The chemical problem at this site is to cover nonpolar side chains while accommodating the charged and polar groups among them, which are costly to remove from water without a partner. The target is a DUF4926 domain-containing protein from Oxalobacteraceae, and the sequence used may be one domain of it. Its site consists of strands and loops in which aromatic and aliphatic residues mix with acidic ones.

Target sequence: MKFEQYDVVRLKGLHMQVRDHADEFNLRLPVAGDVATIVEVYSKPPGYVLECSDRTGITQWLIAFGPDDVELELVE

Starting nanobody (VHH): QVQLQESGGGLVQAGGSLRLSCAASGTDFRILAMGWYRQAPGKEREFVATIYGSGSIRYADSVKGRFTISRDNAKNTVYLQMNSLKPEDTAVYYCAVLAVSISSFVESYPYWGQGTQVTVSS

Co-folded model of the target and the binder:
């Protein structure tokens, strides 16, 4: 399924070892069940940049995922 | 490649103010986030502030209320307004930028500036 910029998605699965960016731009690593917004979409090669924020609007993580790195579903 | 140009460091008396700037330039990259870190002699590099493309902002507790991060998206430039400076703020301040390639994406990558010295005298 293709997703578009600014779609809200849930991480169904995580199939990559995410590099630790907690000291620079990420407060924590992503986990399955996280809800994130697609902020960039790539087509060649396919991929998404996702941003997850907490309830107060503070970005928890912002990570680029390749096509096989993560399993996503649209949140309506 | 992303190239970073920092400016604004210098010597200032306690209670004074400085404004740091960091301009990011390059082709084939989109800037996702920009921020500032600092390292005092003999200490680990520590987080100061980050601003994300979404407008989300995060500060270290030690600088809240005194420092303000902002960015000019048209210029890909991040600023750090530092007010009420203390001798404890003396450090090399590093600009950091999280960027991703527009044309050949694999993963985002953090880029670092060369650092600018801030010295706060008592």
């Amino acid at each position: 399924m293709k997703f578009e910029q600014y779609d809200v998605v849930r991480l169904k699965g995580l199939h990559m070892q995410v590099r630790d960016h907690a000291d620079e731009f990420n407060l924590r690593l992503p986990v399955a069940g996280d809800v994130a917004t697609i902020v960039e979409v790539y087509s060649k090669p396919p991929g998404y940049v996702l941003e997850c924020s907490d309830r107060t609007g503070i970005t928890q993580w912002l990570i680029a995922f390749g096509p096989d790195d993560v399993e996503l579903e649209l949140v309506e | 490649q992303v190239q970073l140009q920092e400016s604004g460091g210098g010597l200032v008396q306690a209670g004074g103010s400085l404004r740091l700037s960091c301009a990011a330039s390059g082709t084939d990259f989109r800037i996702l986030a920009m921020g500032w870190y600092r390292q005092a002699p003999g200490k680990e590099r520590e987080f100061v502030a980050t601003i994300y493309g979404s407008g989300s902002i995060r500060y270290a507790d030690s600088v809240k209320g005194r420092f303000t991060i902002s960015r000019d998206n048209a210029k890909n430039t991040v600023y750090l307004q530092m007010n009420s400076l203390k001798p404890e703020d003396t450090a090399v301040y590093y600009c950091a930028v999280l960027a991703v390639s527009i044309s050949s994406f694999v993963e985002s990558y953090p880029y670092w500036g060369q650092g600018t010295q801030v010295t706060v005298s008592s």

Residues are numbered sequentially along each chain, not by an antibody scheme. All structures and binding outcomes here are computational estimates, with no measurement behind them. In each trial a script mutates the parent, the best design up to that point.

## Trial 1: S56R and F105A

S56R replaces a CDR2 serine that hydrogen-bonds to the target's Thr59 and Gly57 backbone. F105A removes a CDR3 ring lying against target Tyr42, Gly47, Ala64, Phe65 and Gly66. The variant is predicted to bind far worse and is discarded. It cannot be placed reliably on the target, so lost ring packing, crowding by arginine or both could be responsible.

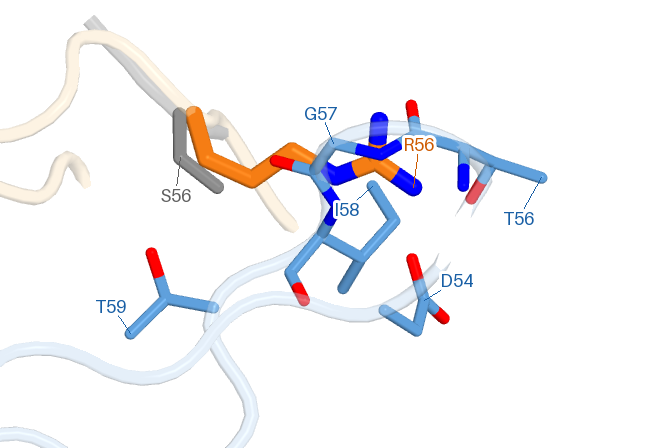
S56R is shown with the variant overlaid on the parent's pose, the old side chain gray, the new one orange and target residues, including Gly57 and Thr59, blue. The close-ups each come from a single predicted structure, whose polar contacts are dashed; the description keeps to bonds found in a majority of the models.

## Trial 2: S108Q

S108Q lengthens a CDR3 serine whose backbone hydrogen-bonds to target Arg19. The variant outperforms the parent in silico and replaces it. Gln108 hydrogen-bonds to the backbone of target Leu62 and Ala64 and rests against Ile63, suggesting that the longer amide reaches strand groups that serine cannot. Elsewhere, binder Ser56 switches from target Gly57 and Thr59 to Glu51.

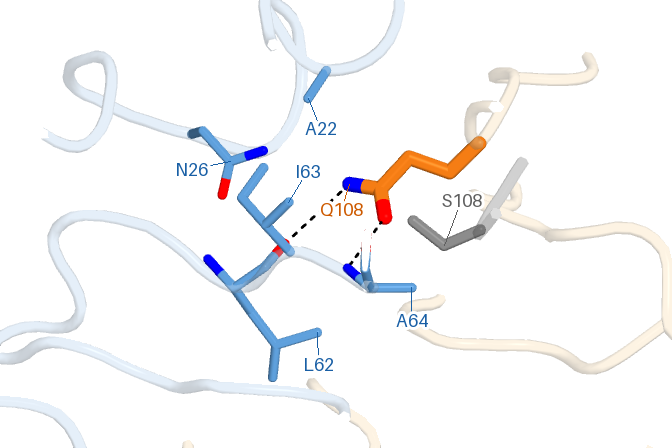
S108Q is shown with target Leu62, Ile63 and Ala64.

## Trial 3: G35F

G35F puts a ring on a CDR1 glycine that only grazes target Phe25. The result is far inferior by the score, and glycine stays. No dependable binding arrangement emerges, possibly because there is no room for so large a side chain.

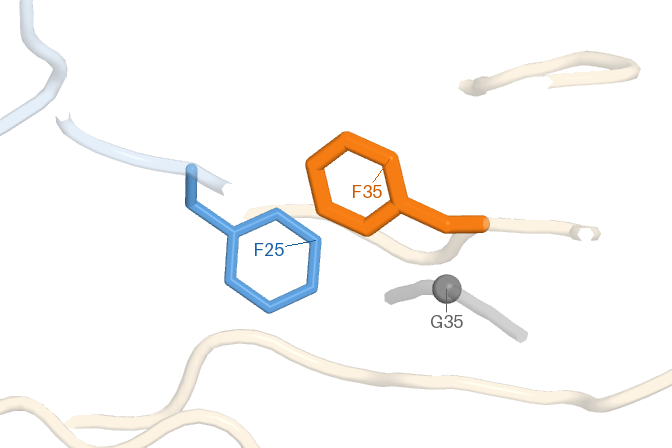
G35F is shown with target Phe25.

## Trial 4: L98N

L98N exchanges a CDR3 leucine lying against target Phe25 for a polar residue. The variant is predicted to bind better and becomes the parent. Asn98 still contacts that ring, now joined by binder Pro110. Binder Gln108 regains the backbone bond to target Arg19 and packs against Ala64, giving up Leu62 and Ile63. The smaller side chain may let CDR3 settle differently, although its own contacts do not explain the gain.

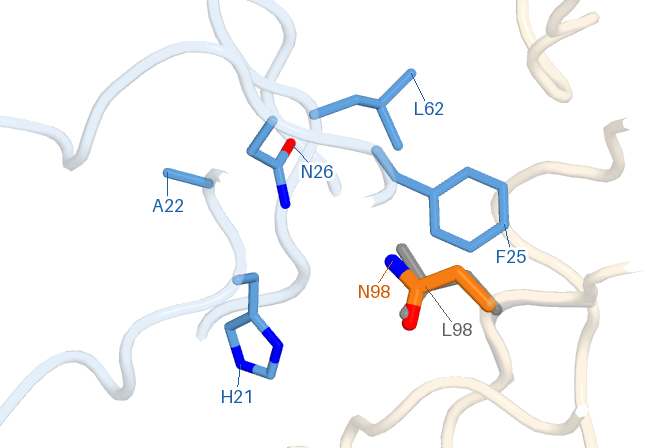
L98N appears with target Ala22, Phe25 and Asn26.

## Trial 5: S54R

S54R enlarges a CDR2 serine that touches target Val39 and hydrogen-bonds to Glu51. The variant underperforms heavily in silico and is dropped. Arg54 keeps the Val39 contact but forms no salt bridge with target Glu51, which loses its hydrogen bonds to binder positions 54 and 56. Arginine is probably too long to engage this carboxylate, despite its complementary charge.

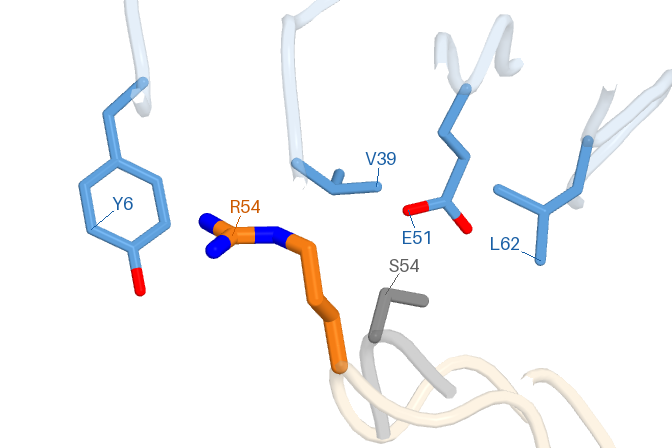
S54R is shown with target Val39 and Glu51.

## Trial 6: R30K and L32N

In CDR1, R30K changes an arginine resting on target Tyr42, and L32N changes a leucine covering target Val49 and Leu62. The pair is predicted to bind far worse, so the parent stands. Lys30 forms a salt bridge with target Glu40, while Asn32 keeps only Leu62. An amide plausibly covers this nonpolar patch poorly, but the mutations are not tested separately.

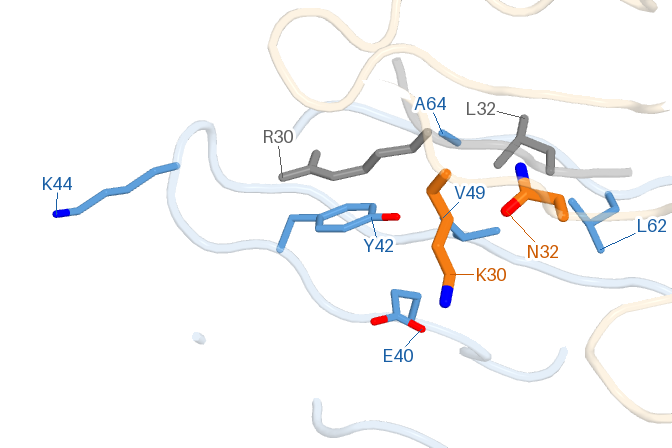
R30K and L32N appear with target Glu40, Tyr42, Val49 and Leu62.

## Trial 7: F105Y

F105Y adds a hydroxyl to the binder ring that contacts target Tyr42, Pro45, Pro46, Gly47, Ala64 and Phe65. The variant is about level by the score, and phenylalanine is retained. Tyr105 preserves this packing, reaches target Gly66 and hydrogen-bonds to the Pro45 backbone. The new bond may only repay the cost of taking the hydroxyl out of water.

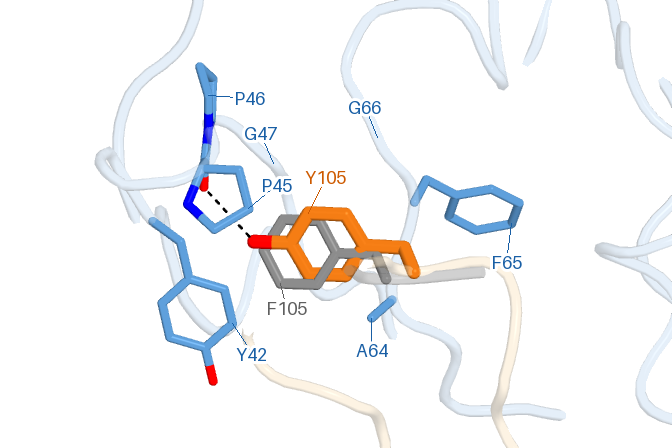
F105Y is shown with target Tyr42, Pro45, Ala64 and Gly66.

## Trial 8: G53I

G53I adds a branched side chain at a CDR2 position with no consistent target contact. The variant is superior by the score and is carried forward. Ile53 lies against target Val39, Glu40 and Leu62. Burying more of the strand surface likely outweighs the lost contacts of binder Phe105 with target Phe65 and of binder Gln108 with target Arg19, where a hydrogen bond disappears.

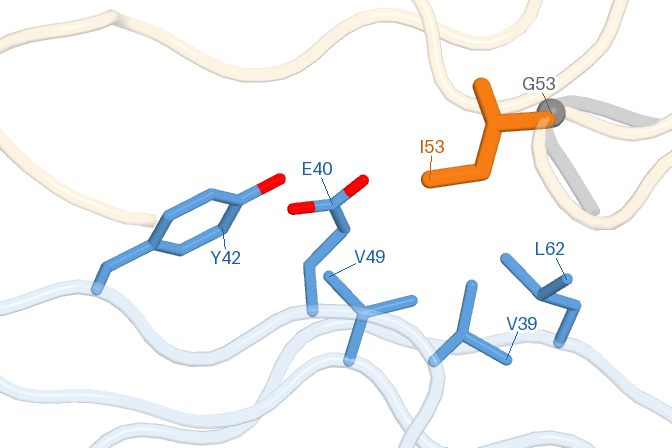
G53I appears with target Val39, Glu40 and Leu62.

## Trial 9: R58T

R58T shortens a CDR2 arginine that lies along target Leu27 and Ile58. Predicted binding is essentially unchanged, and the parent is kept. Thr58 makes no persistent target contact, which suggests that the arginine's packing contributes little.

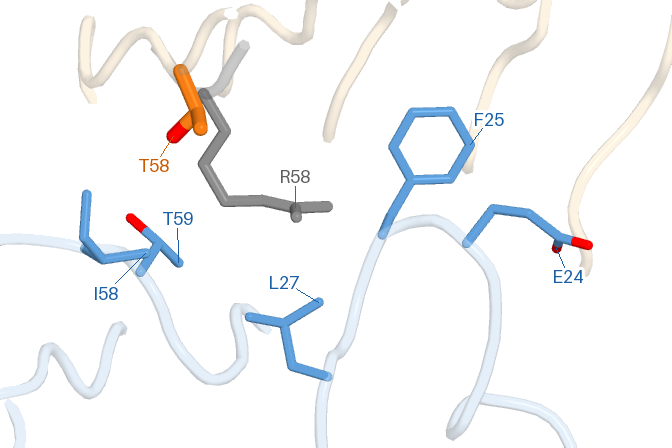
R58T is shown with target Leu27 and Ile58.

## Trial 10: R58Y and Q108D

R58Y replaces the same arginine beside target Leu27 and Ile58, while Q108D replaces a glutamine that brushes target Arg19 in this parent. The variant falls far short in silico and is rejected. It binds in a different modelled pose, with Tyr58 against target Pro45 and Gly66, and Asp108 touching target Glu40 and hydrogen-bonding to Tyr42. Aspartate lacks glutamine's reach and side-chain hydrogen-bond donor, which may matter, but neither mutation can be blamed alone.

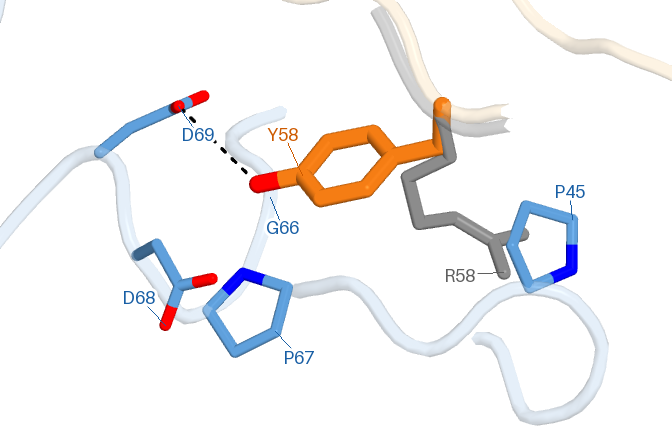
R58Y is shown with the parent overlaid on the new pose, near target Pro45, Gly66 and Pro67.

## Trial 11: R30Y

R30Y substitutes a ring for the binder arginine resting on target Tyr42. The variant performs about equally in silico, and arginine stays. Tyr30 contacts the same target ring, so a positive charge seems unnecessary here.

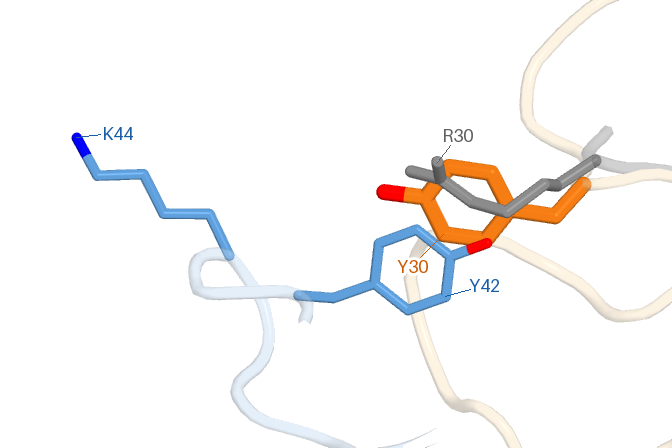
R30Y appears with target Tyr42 and Lys44.

## Trial 12: I53L and S54R

I53L reshapes the binder side chain covering target Val39, Glu40 and Leu62, and S54R again replaces the serine that touches Val39 and bonds to Glu51. The pair is far inferior by the score and is discarded. Leu53 retains only target Glu40, and Arg54 loses the Glu51 bond. S54R alone caused a large drop earlier and could account for this one, leaving the effect of leucine uncertain.

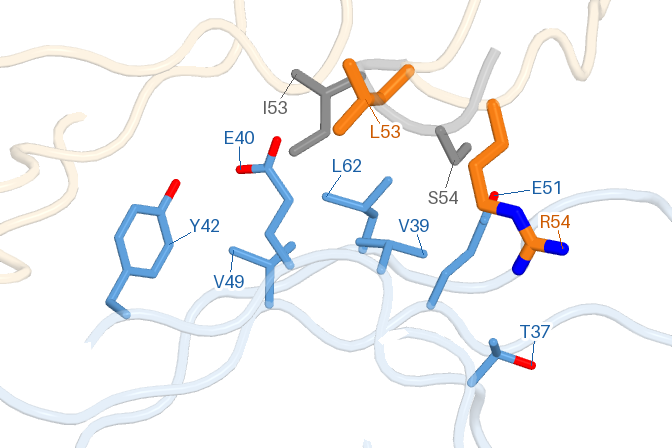
I53L and S54R are shown with target Val39, Glu40, Glu51 and Leu62.

## Trial 13: S103Y and P110I

S103Y and P110I change CDR3 residues with only glancing contacts, the serine to target Pro45 and the proline to target Asp23, Glu24 and Phe25. The variant is predicted to bind better, and both mutations are kept. Tyr103 still only skims Pro45, whereas Ile110 packs against the target loop from Asp23 to Phe25. Binder Phe105 also recovers target Phe65. Fuller coverage of the loop is a plausible reason, although the gain can be assigned only to the pair.

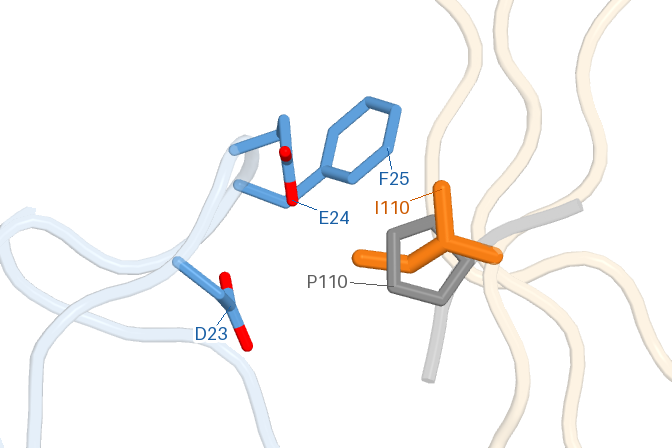
P110I appears with target Asp23, Glu24 and Phe25.

## Trial 14: Y52L

Y52L replaces a CDR2 tyrosine that hydrogen-bonds to the backbone of target Phe25 and lies against Thr59 and Leu62. The variant underperforms in silico, and tyrosine stays. Leu52 keeps the packing partners but cannot form the bond, and binder Arg58 leaves target Leu27 and Ile58. Tyrosine's length and hydroxyl may together link the target's loop and strand in a way leucine cannot.

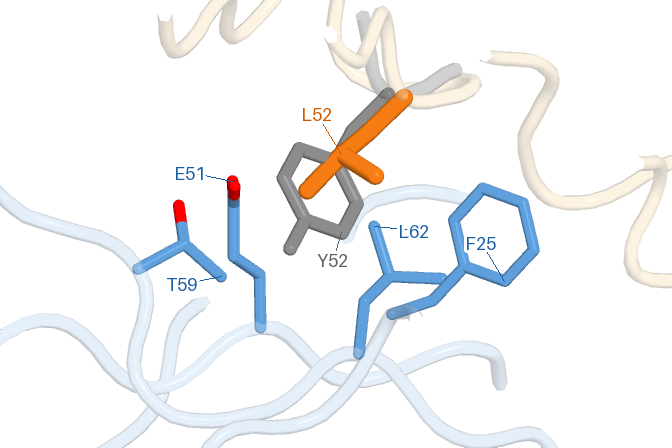
Y52L is shown with target Phe25, Thr59 and Leu62.

## Trial 15: F105M

F105M puts a flexible chain in place of the binder ring contacting target Tyr42, Pro45, Pro46, Gly47, Ala64 and Phe65. The variant is comparable by the score and is not adopted. Met105 contacts only target Tyr42 and Ala64, suggesting that nonpolar contact with these residues supplies much of the position's value.

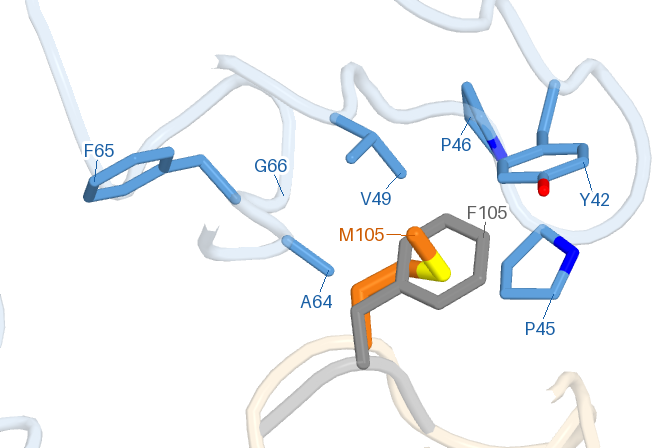
F105M appears with target Tyr42, Pro45, Ala64 and Phe65.

## Trial 16: A96T

A96T enlarges a CDR3 alanine that touches target Phe25. The variant is predicted to bind about as well, so alanine remains. Thr96 makes the same contact, and its extra bulk appears to be tolerated without adding anything useful.

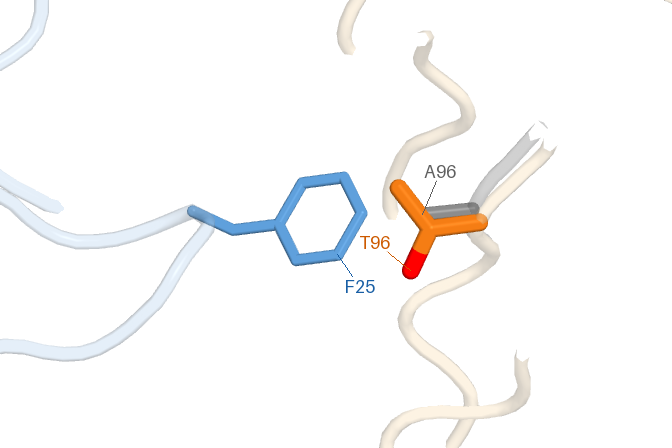
A96T is shown with target Phe25.

## Trial 17: Y52H

Y52H puts a smaller ring in place of the binder tyrosine that bonds to the target's Phe25 backbone and covers Thr59 and Leu62. The variant is inferior by the score and is dropped. His52 preserves both the bond and the packing partners, while binder Arg58 loses target Ile58, a contact that seemed dispensable earlier. The contacts thus leave the decline unexplained, though tyrosine's size and geometry may matter beyond the bond itself.

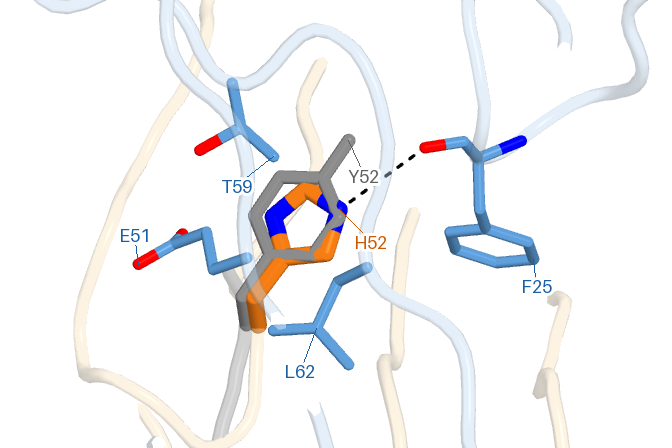
Y52H appears with target Phe25, Thr59 and Leu62.

## Trial 18: Y52E and R58K

Y52E replaces the same tyrosine, with its contacts to target Phe25, Thr59 and Leu62, and R58K replaces the arginine on target Leu27 and Ile58. The variant is predicted to bind worse, and the parent is retained. Glu52 keeps only target Leu62, and Lys58 makes marginal contact with target Phe25, Ile58 and Thr59. Losing the ring and adding a negative charge near target Glu51 may both be costly, but a contribution from lysine cannot be excluded.

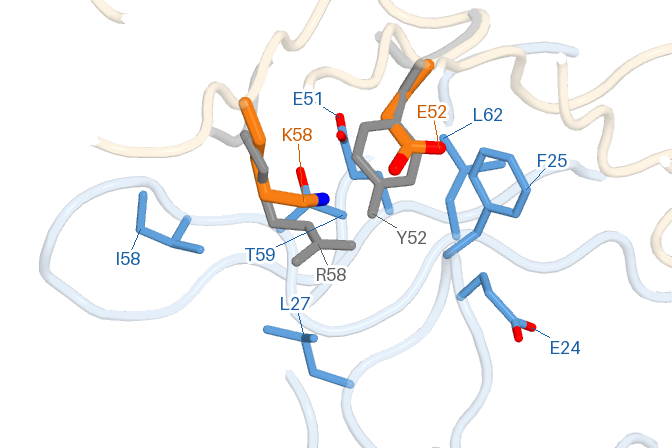
Y52E and R58K are shown with target Phe25, Glu51, Ile58, Thr59 and Leu62.

## The final design and what the target favors

The best design comes from trial 13 and carries G53I, L98N, S103Y, S108Q and P110I. It is predicted to bind far better than the starting nanobody, and its interface is modelled with confidence.

Final sequence: QVQLQESGGGLVQAGGSLRLSCAASGTDFRILAMGWYRQAPGKEREFVATIYISGSIRYADSVKGRFTISRDNAKNTVYLQMNSLKPEDTAVYYCAVNAVSIYSFVEQYIYWGQGTQVTVSS

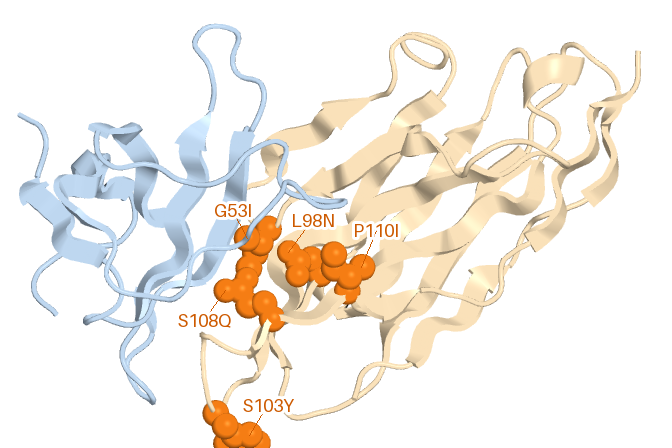
The final complex is shown with the target pale blue, the binder pale orange and the side chains that differ from the start as orange spheres.

On the target's strands, the predictions favor nonpolar coverage alongside neutral hydrogen-bonding groups of suitable length. Binder Leu32 and Ile53 together cover target Val49, Leu62 and Glu40. The short hydroxyl side chains of binder Ser54 and Ser56 engage target Glu51, while the longer Gln108 reaches the backbone of target Ala64. Binder position 105 suits a large, mostly nonpolar side chain against target Tyr42 and Ala64, with phenylalanine, tyrosine and methionine performing similarly.

Around the target loop bearing Phe25, the predictions favor tyrosine at binder position 52, a small residue at 96 and asparagine over leucine at 98. Binder Ala33, Thr50 and Ile110 also contact Phe25, though Ile110 is supported only in combination with Tyr103. The framework residues Tyr37, Arg45 and Trp112 meet target Glu24, Arg45 through a salt bridge, but are untested. Binder positions 30 and 58 can each give up their charge with little predicted effect.

The predictions argue against a bulky ring at binder position 35, arginine at 54 and replacement of Tyr52. Alanine at 105, arginine at 56, asparagine at 32 and aspartate at 108 also warrant caution, though each is tested only within a pair. Overall, the modelled site favors side chains that fit its surface and reach its polar groups over added positive charge, despite its acidic residues.